Scientist: The target is a PRC-barrel domain protein from an unclassified Haladaptatus, possibly just one domain of it. Its sequence is: MQEVTFSDSDVGKRVVDSRGEEIGMVAAVREGVAYINPEPGVFDKLQAKLGWEDQDEETYPLRTGHVDRITDDEIHLGRL

The starting binder is an antibody Fv, with each chain numbered sequentially: VH: EVQLVQSGAEVKKPGASVKVSCKASGYTFTRSPIHWVRQAPGQGLEWMGRISANSGKTNYAQKFQGRVTMTRDTSISTAYMELSRLRSDDTAVYYCARNYLDYWGQGTLVTVSS VL: QSVLTQPPSVSEAPRQRVTISCSGSSSNIGIGAVHWYQQLPGKAPKLLIYYTFNRAAGVSDRFSGSKSGTSASLAISGLQSEDEADYYCAAVDFDIDETVFGGGTKLTVL

Structure prediction before any mutation:
């Protein structure tokens, strides 16, 4: 499995699940890690599956194991 | 529809405190932070801080540290901002906004005069 | 003084194109997204562009956003008199953990 590394060009991309449903937005990339601002209505459904702890944070790191592909506009997650 | 409705205008004397409320509706209140931003007459936008609606954890702009207190009541989906030891240069419109400032309240004019 | 730098004013003729710049640093625009807000006189700010290039619902495709390095731009094409407003950029500064704004740009349509 290839390690996914994010770059500055991924900032502002939508993050979508395997069905195309929006999960959140890439708010920042720092040291190759993408930080996601989750869509408010989706967080509770996906928190455990994405490993997002501590609901006090504004953004959450996206684990690379969940990424299926990255396009110009979106980060597509695999099956959760 | 997301709405943020703020309390009415206030007139205060120097040295007093003001507490502005922001009632949220149309979304899950605990899932998005609330920010407070002010704008003095004829001036730009100034970020004051934010509060996690879920936990009540706050982050204040350095300029306001020690004078501002942000709280919320999740049972009525309402955020509050209190600014103490008011000065004439605190005269401004105070806004609440959620998340990445995607929705804004209508603003609350606070006038500080002797 | 504002952390992000915008020109105080810009002007252009109707139906033309204008850009509004927003200069930041490696601790804000350089690693994160930029949002743009329109403020009509006497009104609260309204979201135009979120996460650098995404248009908010109901915003005309005449508005677009971009960034390069530590600077961002808002472009407005097909200028209309209704576009006269103040425009603000905003970003998170990750060194101080605050939201920071530009000083605002007054757009005049001549």
């Amino acid at each position: 499995m290839q390690e996914v590394t994010f770059s500055d060009s991924d900032v502002g991309k939508r993050v979508v699940d395997s069905r195309g449903e929006e999960i959140g937005m890439v708010a920042a990339v720092r040291e190759g890690v993408a930080y996601i601002n989750p869509e408010p209505g989706v967080f509770d459904k996906l928190q455990a599956k994405l490993g997002w702890e501590d609901q006090d944070e504004e953004t959450y790191p996206l684990r690379t194991g969940h990424v299926d592909r990255i396009t110009d506009d979106e980060i597509h997650l695999g099956r959760l | 529809e997301v709405q943020l409705v703020q309390s009415g205008a206030e007139v205060k004397k120097p040295g007093a405190s003001v507490k502005v409320s922001c009632k949220a509706s149309g979304y899950t209140f605990t899932r998005s932070p609330i920010h407070w931003v002010r704008q003095a007459p004829g001036q730009g936008l100034e970020w004051m801080g934010r509060i996690s609606a879920n936990s009540g954890k706050t982050n204040y702009a350095q300029k306001f540290q020690g004078r501002v207190t942000m709280t919320r009541d999740t049972s009525i989906s309402t955020a509050y901002m209190e600014l103490s030891r008011l000065r004439s240069d605190d005269t401004a419109v105070y806004y609440c906004a959620r998340n990445y400032l995607d929705y804004w309240g209508q603003g609350t004019l606070v006038t500080v005069s002797s | 003084q504002s952390v992000l730098t915008q020109p105080p004013s810009v002007s252009e003729a109707p139906r033309q194109r204008v850009t509004i710049s927003c200069s930041g640093s490696s601790s804000n625009i350089g690693i994160g997204a930029v949002h743009w807000y329109q403020q009509l006189p006497g009104k609260a700010p309204k979201l135009l562009i979120y996460y650098t290039f995404n248009r908010a619902a109901g915003v005309s495709d005449r508005f677009s956003g971009s960034k390069s390095g530590t600077s961002a731009s808002l472009a407005i094409s097909g200028l209309q008199s209704e576009d006269e407003a103040d425009y603000y950029c905003a970003a998170v500064d990750f060194d101080i953990d605050e939201t920071v704004f530009g000083g605002g740009t007054k757009l005049t349509v001549l």

Where does it sit?

Colleague: The light chain lies against the target's V11 to R14 and M25 to R30, and the heavy chain reaches its D44 and the acidic loop from D56 to E58. Every structure and outcome here is computed, not measured.

Scientist: In the first trial, does light F53K reduce affinity?

Colleague: No, predicted affinity is about the same. In CDR-L2, lysine rests on the target's G12 as phenylalanine does, and adds a hydrogen bond to its D72 backbone, while light Y51 loses target V26. The starting design stays.

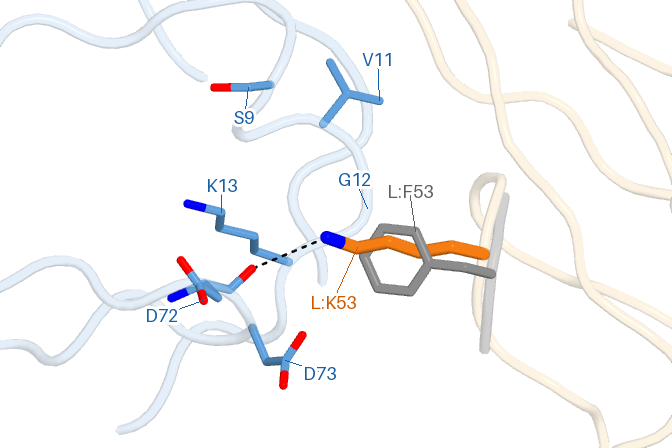
Light F53K near target G12 and D72, with the old side chain gray, the new one orange and target residues blue. The close-ups each come from a single predicted structure, whose polar contacts are dashed; the text goes by what most predictions agree on, which may be fewer bonds.

Scientist: Does the Fv bind better with light Y51F?

Colleague: Yes, it is predicted to, and this becomes the best design so far. The CDR-L2 tyrosine lies across target G12, M25, V26 and A27 and hydrogen-bonds to N37. Phenylalanine keeps that footprint and packs against N37 instead. Perhaps burying the hydroxyl costs more than its bond repays.

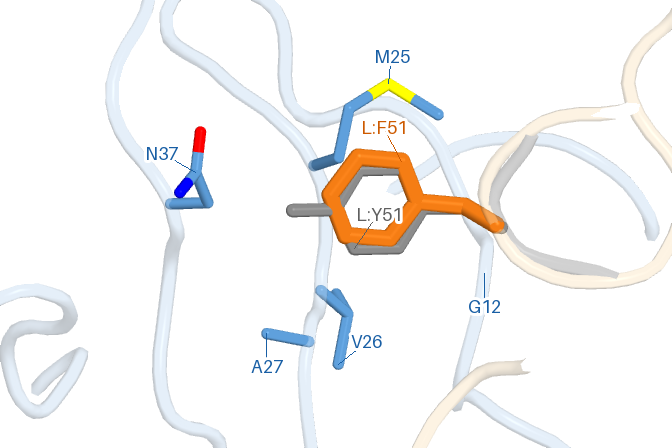
Light Y51F with target G12, M25, V26, A27 and N37.

Scientist: What does light A33V do to complex formation?

Colleague: It is predicted to disfavour it, so alanine stays. Both residues make a backbone hydrogen bond from CDR-L1 to target A27, and valine adds packing against V11 and A27. But light F51, F53 and N54 all lose target G12, suggesting that the extra bulk pushes CDR-L2 away.

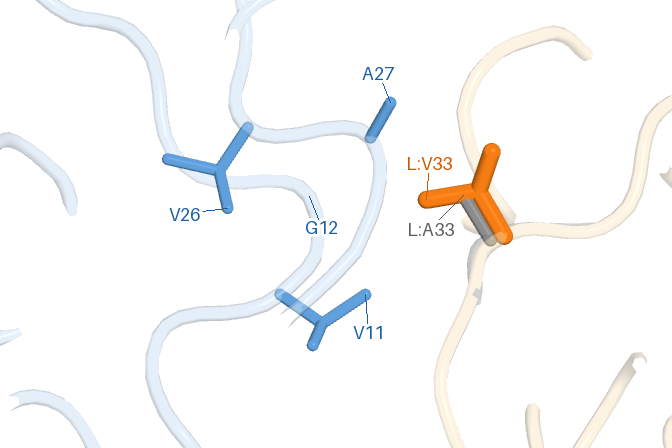
Light A33V with target V11, G12, V26 and A27.

Scientist: Would you estimate that heavy R50H strengthens, weakens or preserves binding?

Colleague: Weakens, by this estimate, so it is dropped. The CDR-H2 arginine lies against target E58 and forms a salt bridge with it. Histidine still touches E58, but offers only a hydrogen bond. Being shorter and mostly neutral, it probably suits the carboxylate less well.

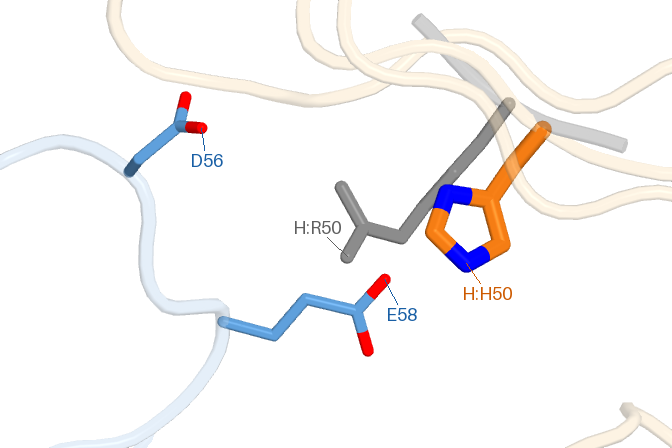
Heavy R50H with target D56 and E58.

Scientist: After light F51V, does binding go down?

Colleague: Yes, predicted binding falls sharply, and phenylalanine stays. The ring spans target G12, M25 to A27 and N37, whereas the valine variant has no reliable placement. Valine is hydrophobic too, but presumably too small to cover that surface.

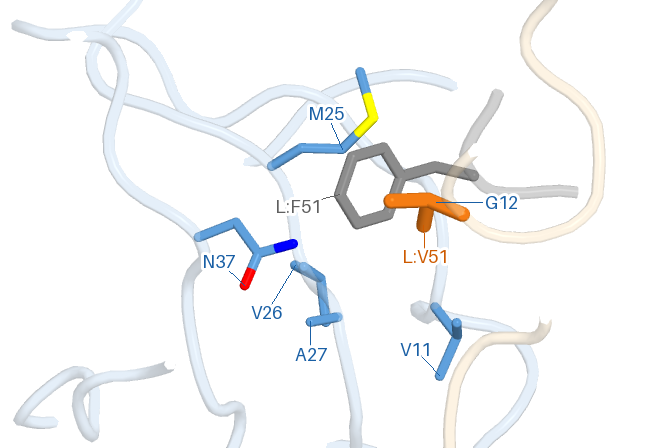
Light F51V with target G12, M25, V26, A27 and N37.

Scientist: Does light G30Y+F53Y lower affinity?

Colleague: Yes, in the prediction, and neither edit is kept. At light 30, in CDR-L1, tyrosine only grazes target D8, as glycine does. Light F53 packs against target G12 and K13, but Y53 merely brushes V11 and G12, and light F51 loses G12. Looser CDR-L2 packing may matter, though I can't separate the edits.

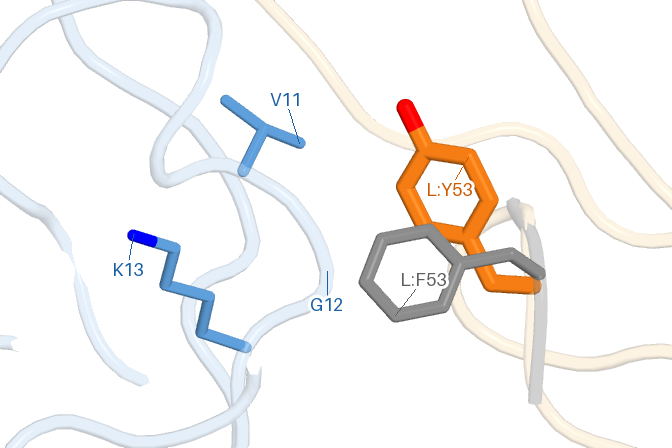
Light F53Y with target V11, G12 and K13.

Scientist: Is binding any better with light A33S?

Colleague: No, it is predicted to be far worse, so we keep alanine. Its backbone pairs with target A27, but with serine no dependable pose emerges. Taken with valine, this suggests a snug, nonpolar spot that tolerates neither branching nor a hydroxyl.

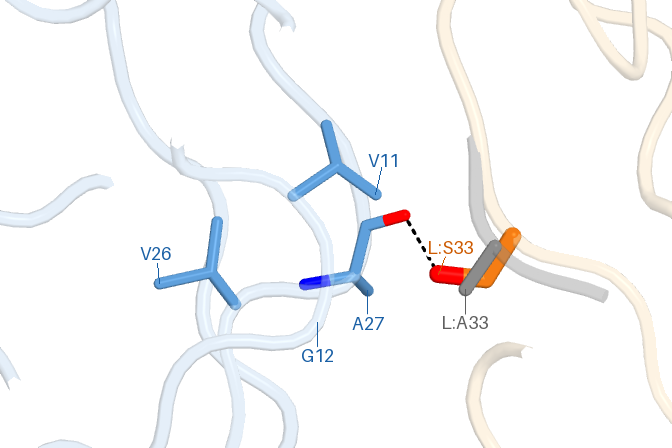
Light A33S with target V11, G12, V26 and A27.

Scientist: What is the forecast for the complex with light Y50A?

Colleague: Its formation is predicted to be about unaffected, and the edit isn't adopted. This framework tyrosine hydrogen-bonds to target R14 and leans on M25, while alanine makes no lasting contact. Those interactions seem dispensable, or are offset as heavy S52 settles against target D56 and light A33 against A27.

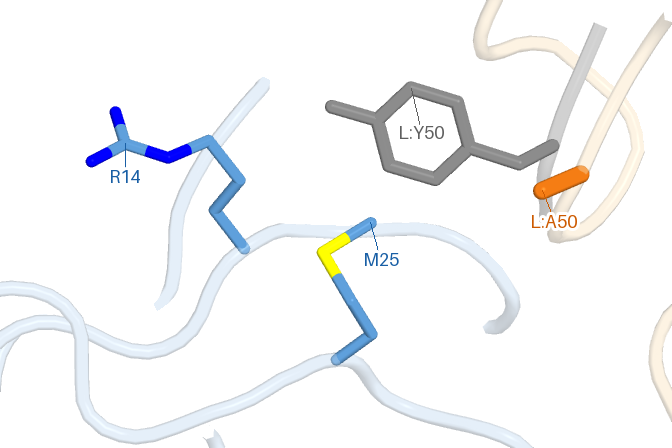
Light Y50A with target R14 and M25.

Scientist: What is your best estimate for light G30I?

Colleague: Binding is preserved, by this estimate, and glycine stays. Isoleucine packs against target D8, which glycine hardly reaches, while light F51 loses target G12. A hydrocarbon probably gains little beside a charged aspartate.

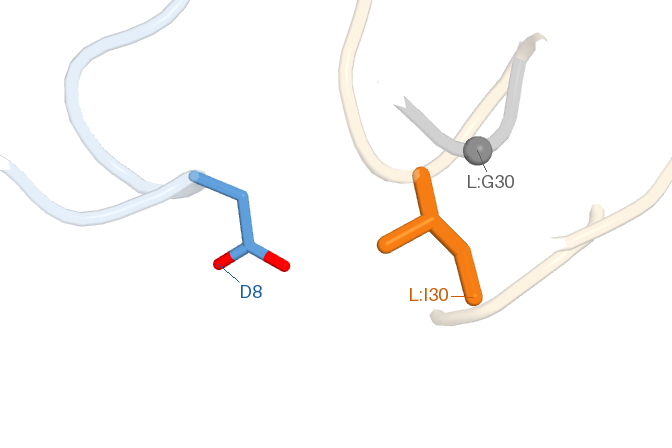
Light G30I with target D8.

Scientist: Does binding drop after light I31L?

Colleague: No, it stays level in the prediction, so isoleucine remains. Leucine gives up the packing against target R30 but keeps the backbone hydrogen bond from CDR-L1 to V29. The main chain may be what counts here.

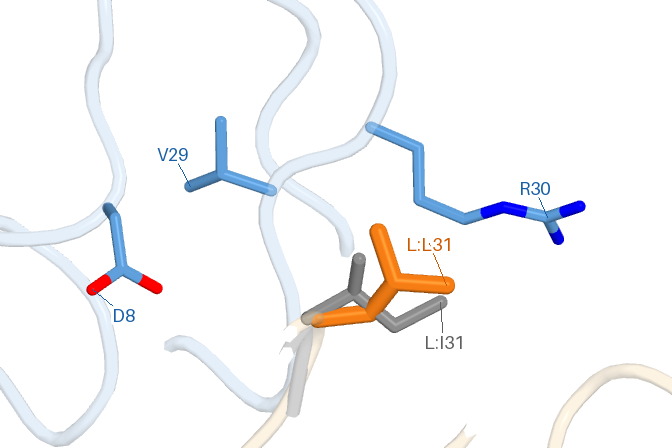
Light I31L with target D8, V29 and R30.

Scientist: Does light F51N cost affinity?

Colleague: Yes, a great deal is predicted to be lost, and it is discarded. The ring's cover over target G12, M25 to A27 and N37 gives way to no trustworthy pose. Small, polar asparagine fares like valine, so this position appears to need a broad aromatic face.

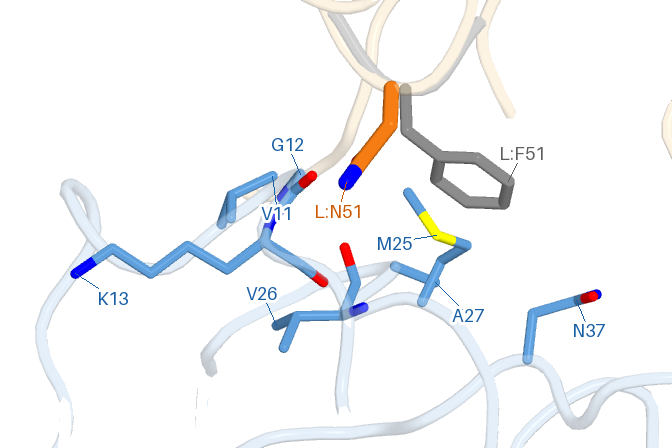
Light F51N laid onto the earlier design's pose, with target G12, M25, V26, A27 and N37.

Scientist: Does light G32A+T52V give better binding?

Colleague: Yes, better as modelled, and the pair carries forward into the best design so far. In CDR-L1, alanine only skims target V11, A27 and A28, like glycine. In CDR-L2, valine packs against V11, which threonine scarcely touches, and light A33 gains packing on target A27. A methyl replacing a hydroxyl may suit V11, and alanine may stiffen its loop, but neither edit is tested alone.

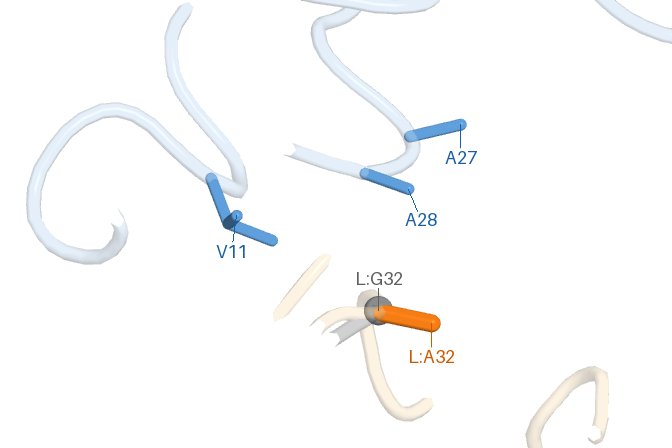
Light G32A with target V11, A27 and A28.

Scientist: How should heavy P33F affect complex formation?

Colleague: It is predicted to favour it, giving a new best design so far. In CDR-H1, proline contacts only target E58, while phenylalanine lies along D56, E57 and E58. Even acidic residues have carbon atoms a ring can rest on. That wider contact plausibly outweighs heavy N99 losing its hydrogen bond to target N37.

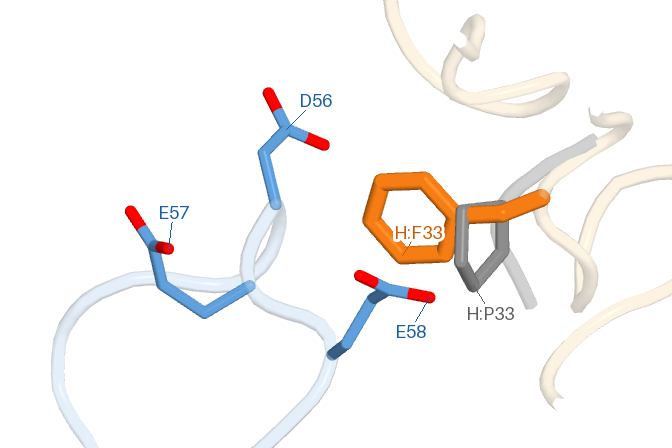
Heavy P33F with target D56, E57 and E58.

Scientist: On this design, does light F53K strengthen, weaken or preserve binding?

Colleague: Preserves it, by this estimate, so phenylalanine stays. Lysine trades packing against target G12 and K13 for a salt bridge with D73, and light F51 loses G12. The gain and losses seem to cancel.

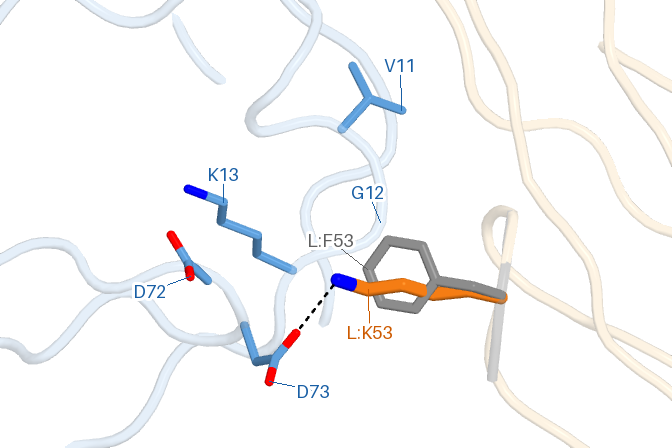
Light F53K with target G12, K13, D72 and D73.

Scientist: And after light F53K+F94L, does binding fall?

Colleague: No, it is predicted to hold level, and neither edit is retained. Light K53 again leaves target G12 and K13 for D73. In CDR-L3, F94 rests on target A28, whereas leucine packs against R30 with a backbone-mediated hydrogen bond. Light D95 gains a salt bridge to R30, but heavy R50 and light F51 lose some packing.

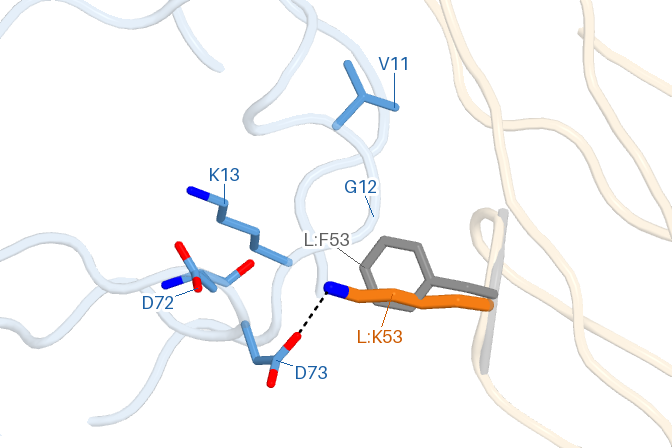
Light F53K with target G12, K13, D72 and D73.

Scientist: Does heavy F33D+S52G reduce affinity?

Colleague: Yes, predicted affinity falls, so both are dropped. The ring along target D56 to E58 becomes a negative charge close to E58, and glycine removes the CDR-H2 serine's hydrogen bond to D56. New hydrogen bonds from heavy N54 and S55 apparently don't compensate. Repulsion is a plausible cause, but either edit could contribute.

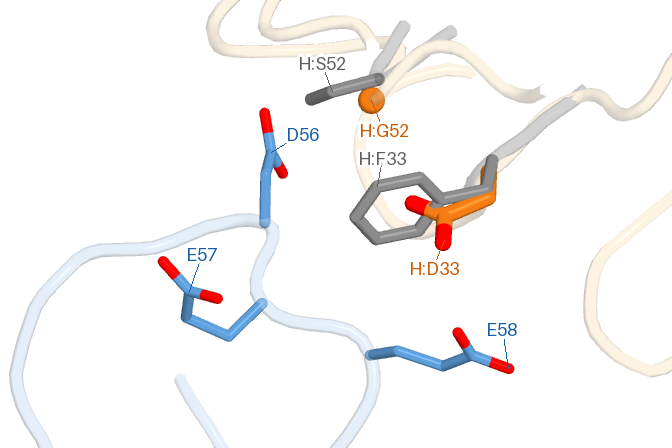
Heavy F33D+S52G with target D56, E57 and E58.

Scientist: Is binding better with light F94L alone?

Colleague: No, it is computed to be about the same, so phenylalanine stays. Contact again moves from target A28 to R30, and light D95 gains its salt bridge there. Either arrangement seems to serve.

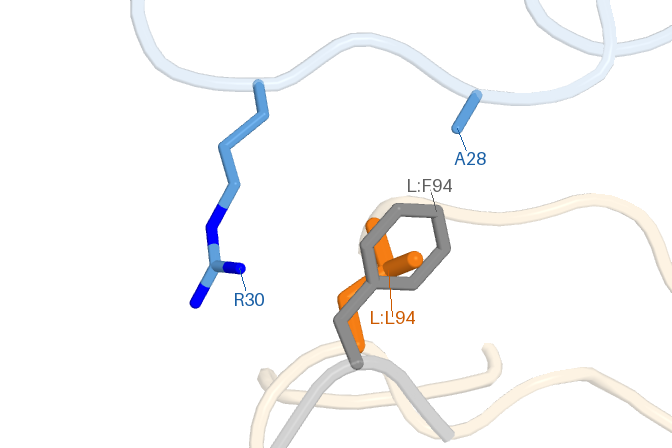
Light F94L with target A28 and R30.

Scientist: Which design is best overall?

Colleague: The one with heavy P33F and light G32A+Y51F+T52V. It is predicted to bind far better than the starting design, with a confidently modelled interface. Its sequence is: VH: EVQLVQSGAEVKKPGASVKVSCKASGYTFTRSFIHWVRQAPGQGLEWMGRISANSGKTNYAQKFQGRVTMTRDTSISTAYMELSRLRSDDTAVYYCARNYLDYWGQGTLVTVSS VL: QSVLTQPPSVSEAPRQRVTISCSGSSSNIGIAAVHWYQQLPGKAPKLLIYFVFNRAAGVSDRFSGSKSGTSASLAISGLQSEDEADYYCAAVDFDIDETVFGGGTKLTVL

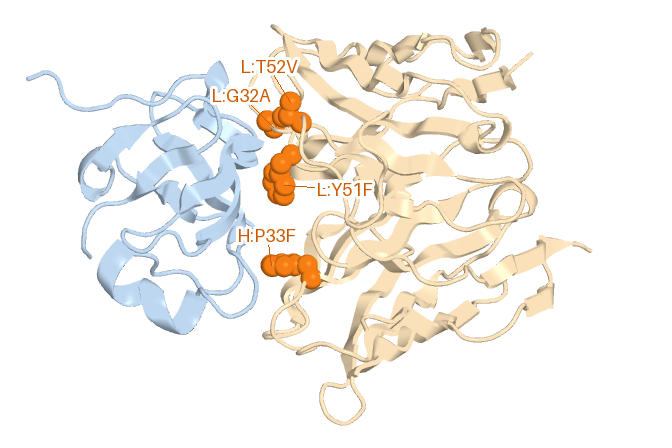
The final complex, with the target pale blue, the binder pale orange and side chains that differ from the start as orange spheres.

Scientist: So what does this target want from a binder?

Colleague: On the light chain, the predictions favor phenylalanine at 51 over the target's M25 to A27 strand, alanine at 33, and backbone pairing from 31 and 33 to target V29 and A27. They also favor A32 and V52 together, near target V11. Light 50 and 94 tolerate the substitutions tried, as does 53 with lysine.

On the heavy chain, they favor an aromatic ring at 33 along the acidic loop and arginine at 50 against target E58, with serines hydrogen-bonding to D56. They disfavor small side chains at light 51, branching or a hydroxyl at light 33, losing the positive charge at heavy 50, and probably placing a negative charge beside target E58.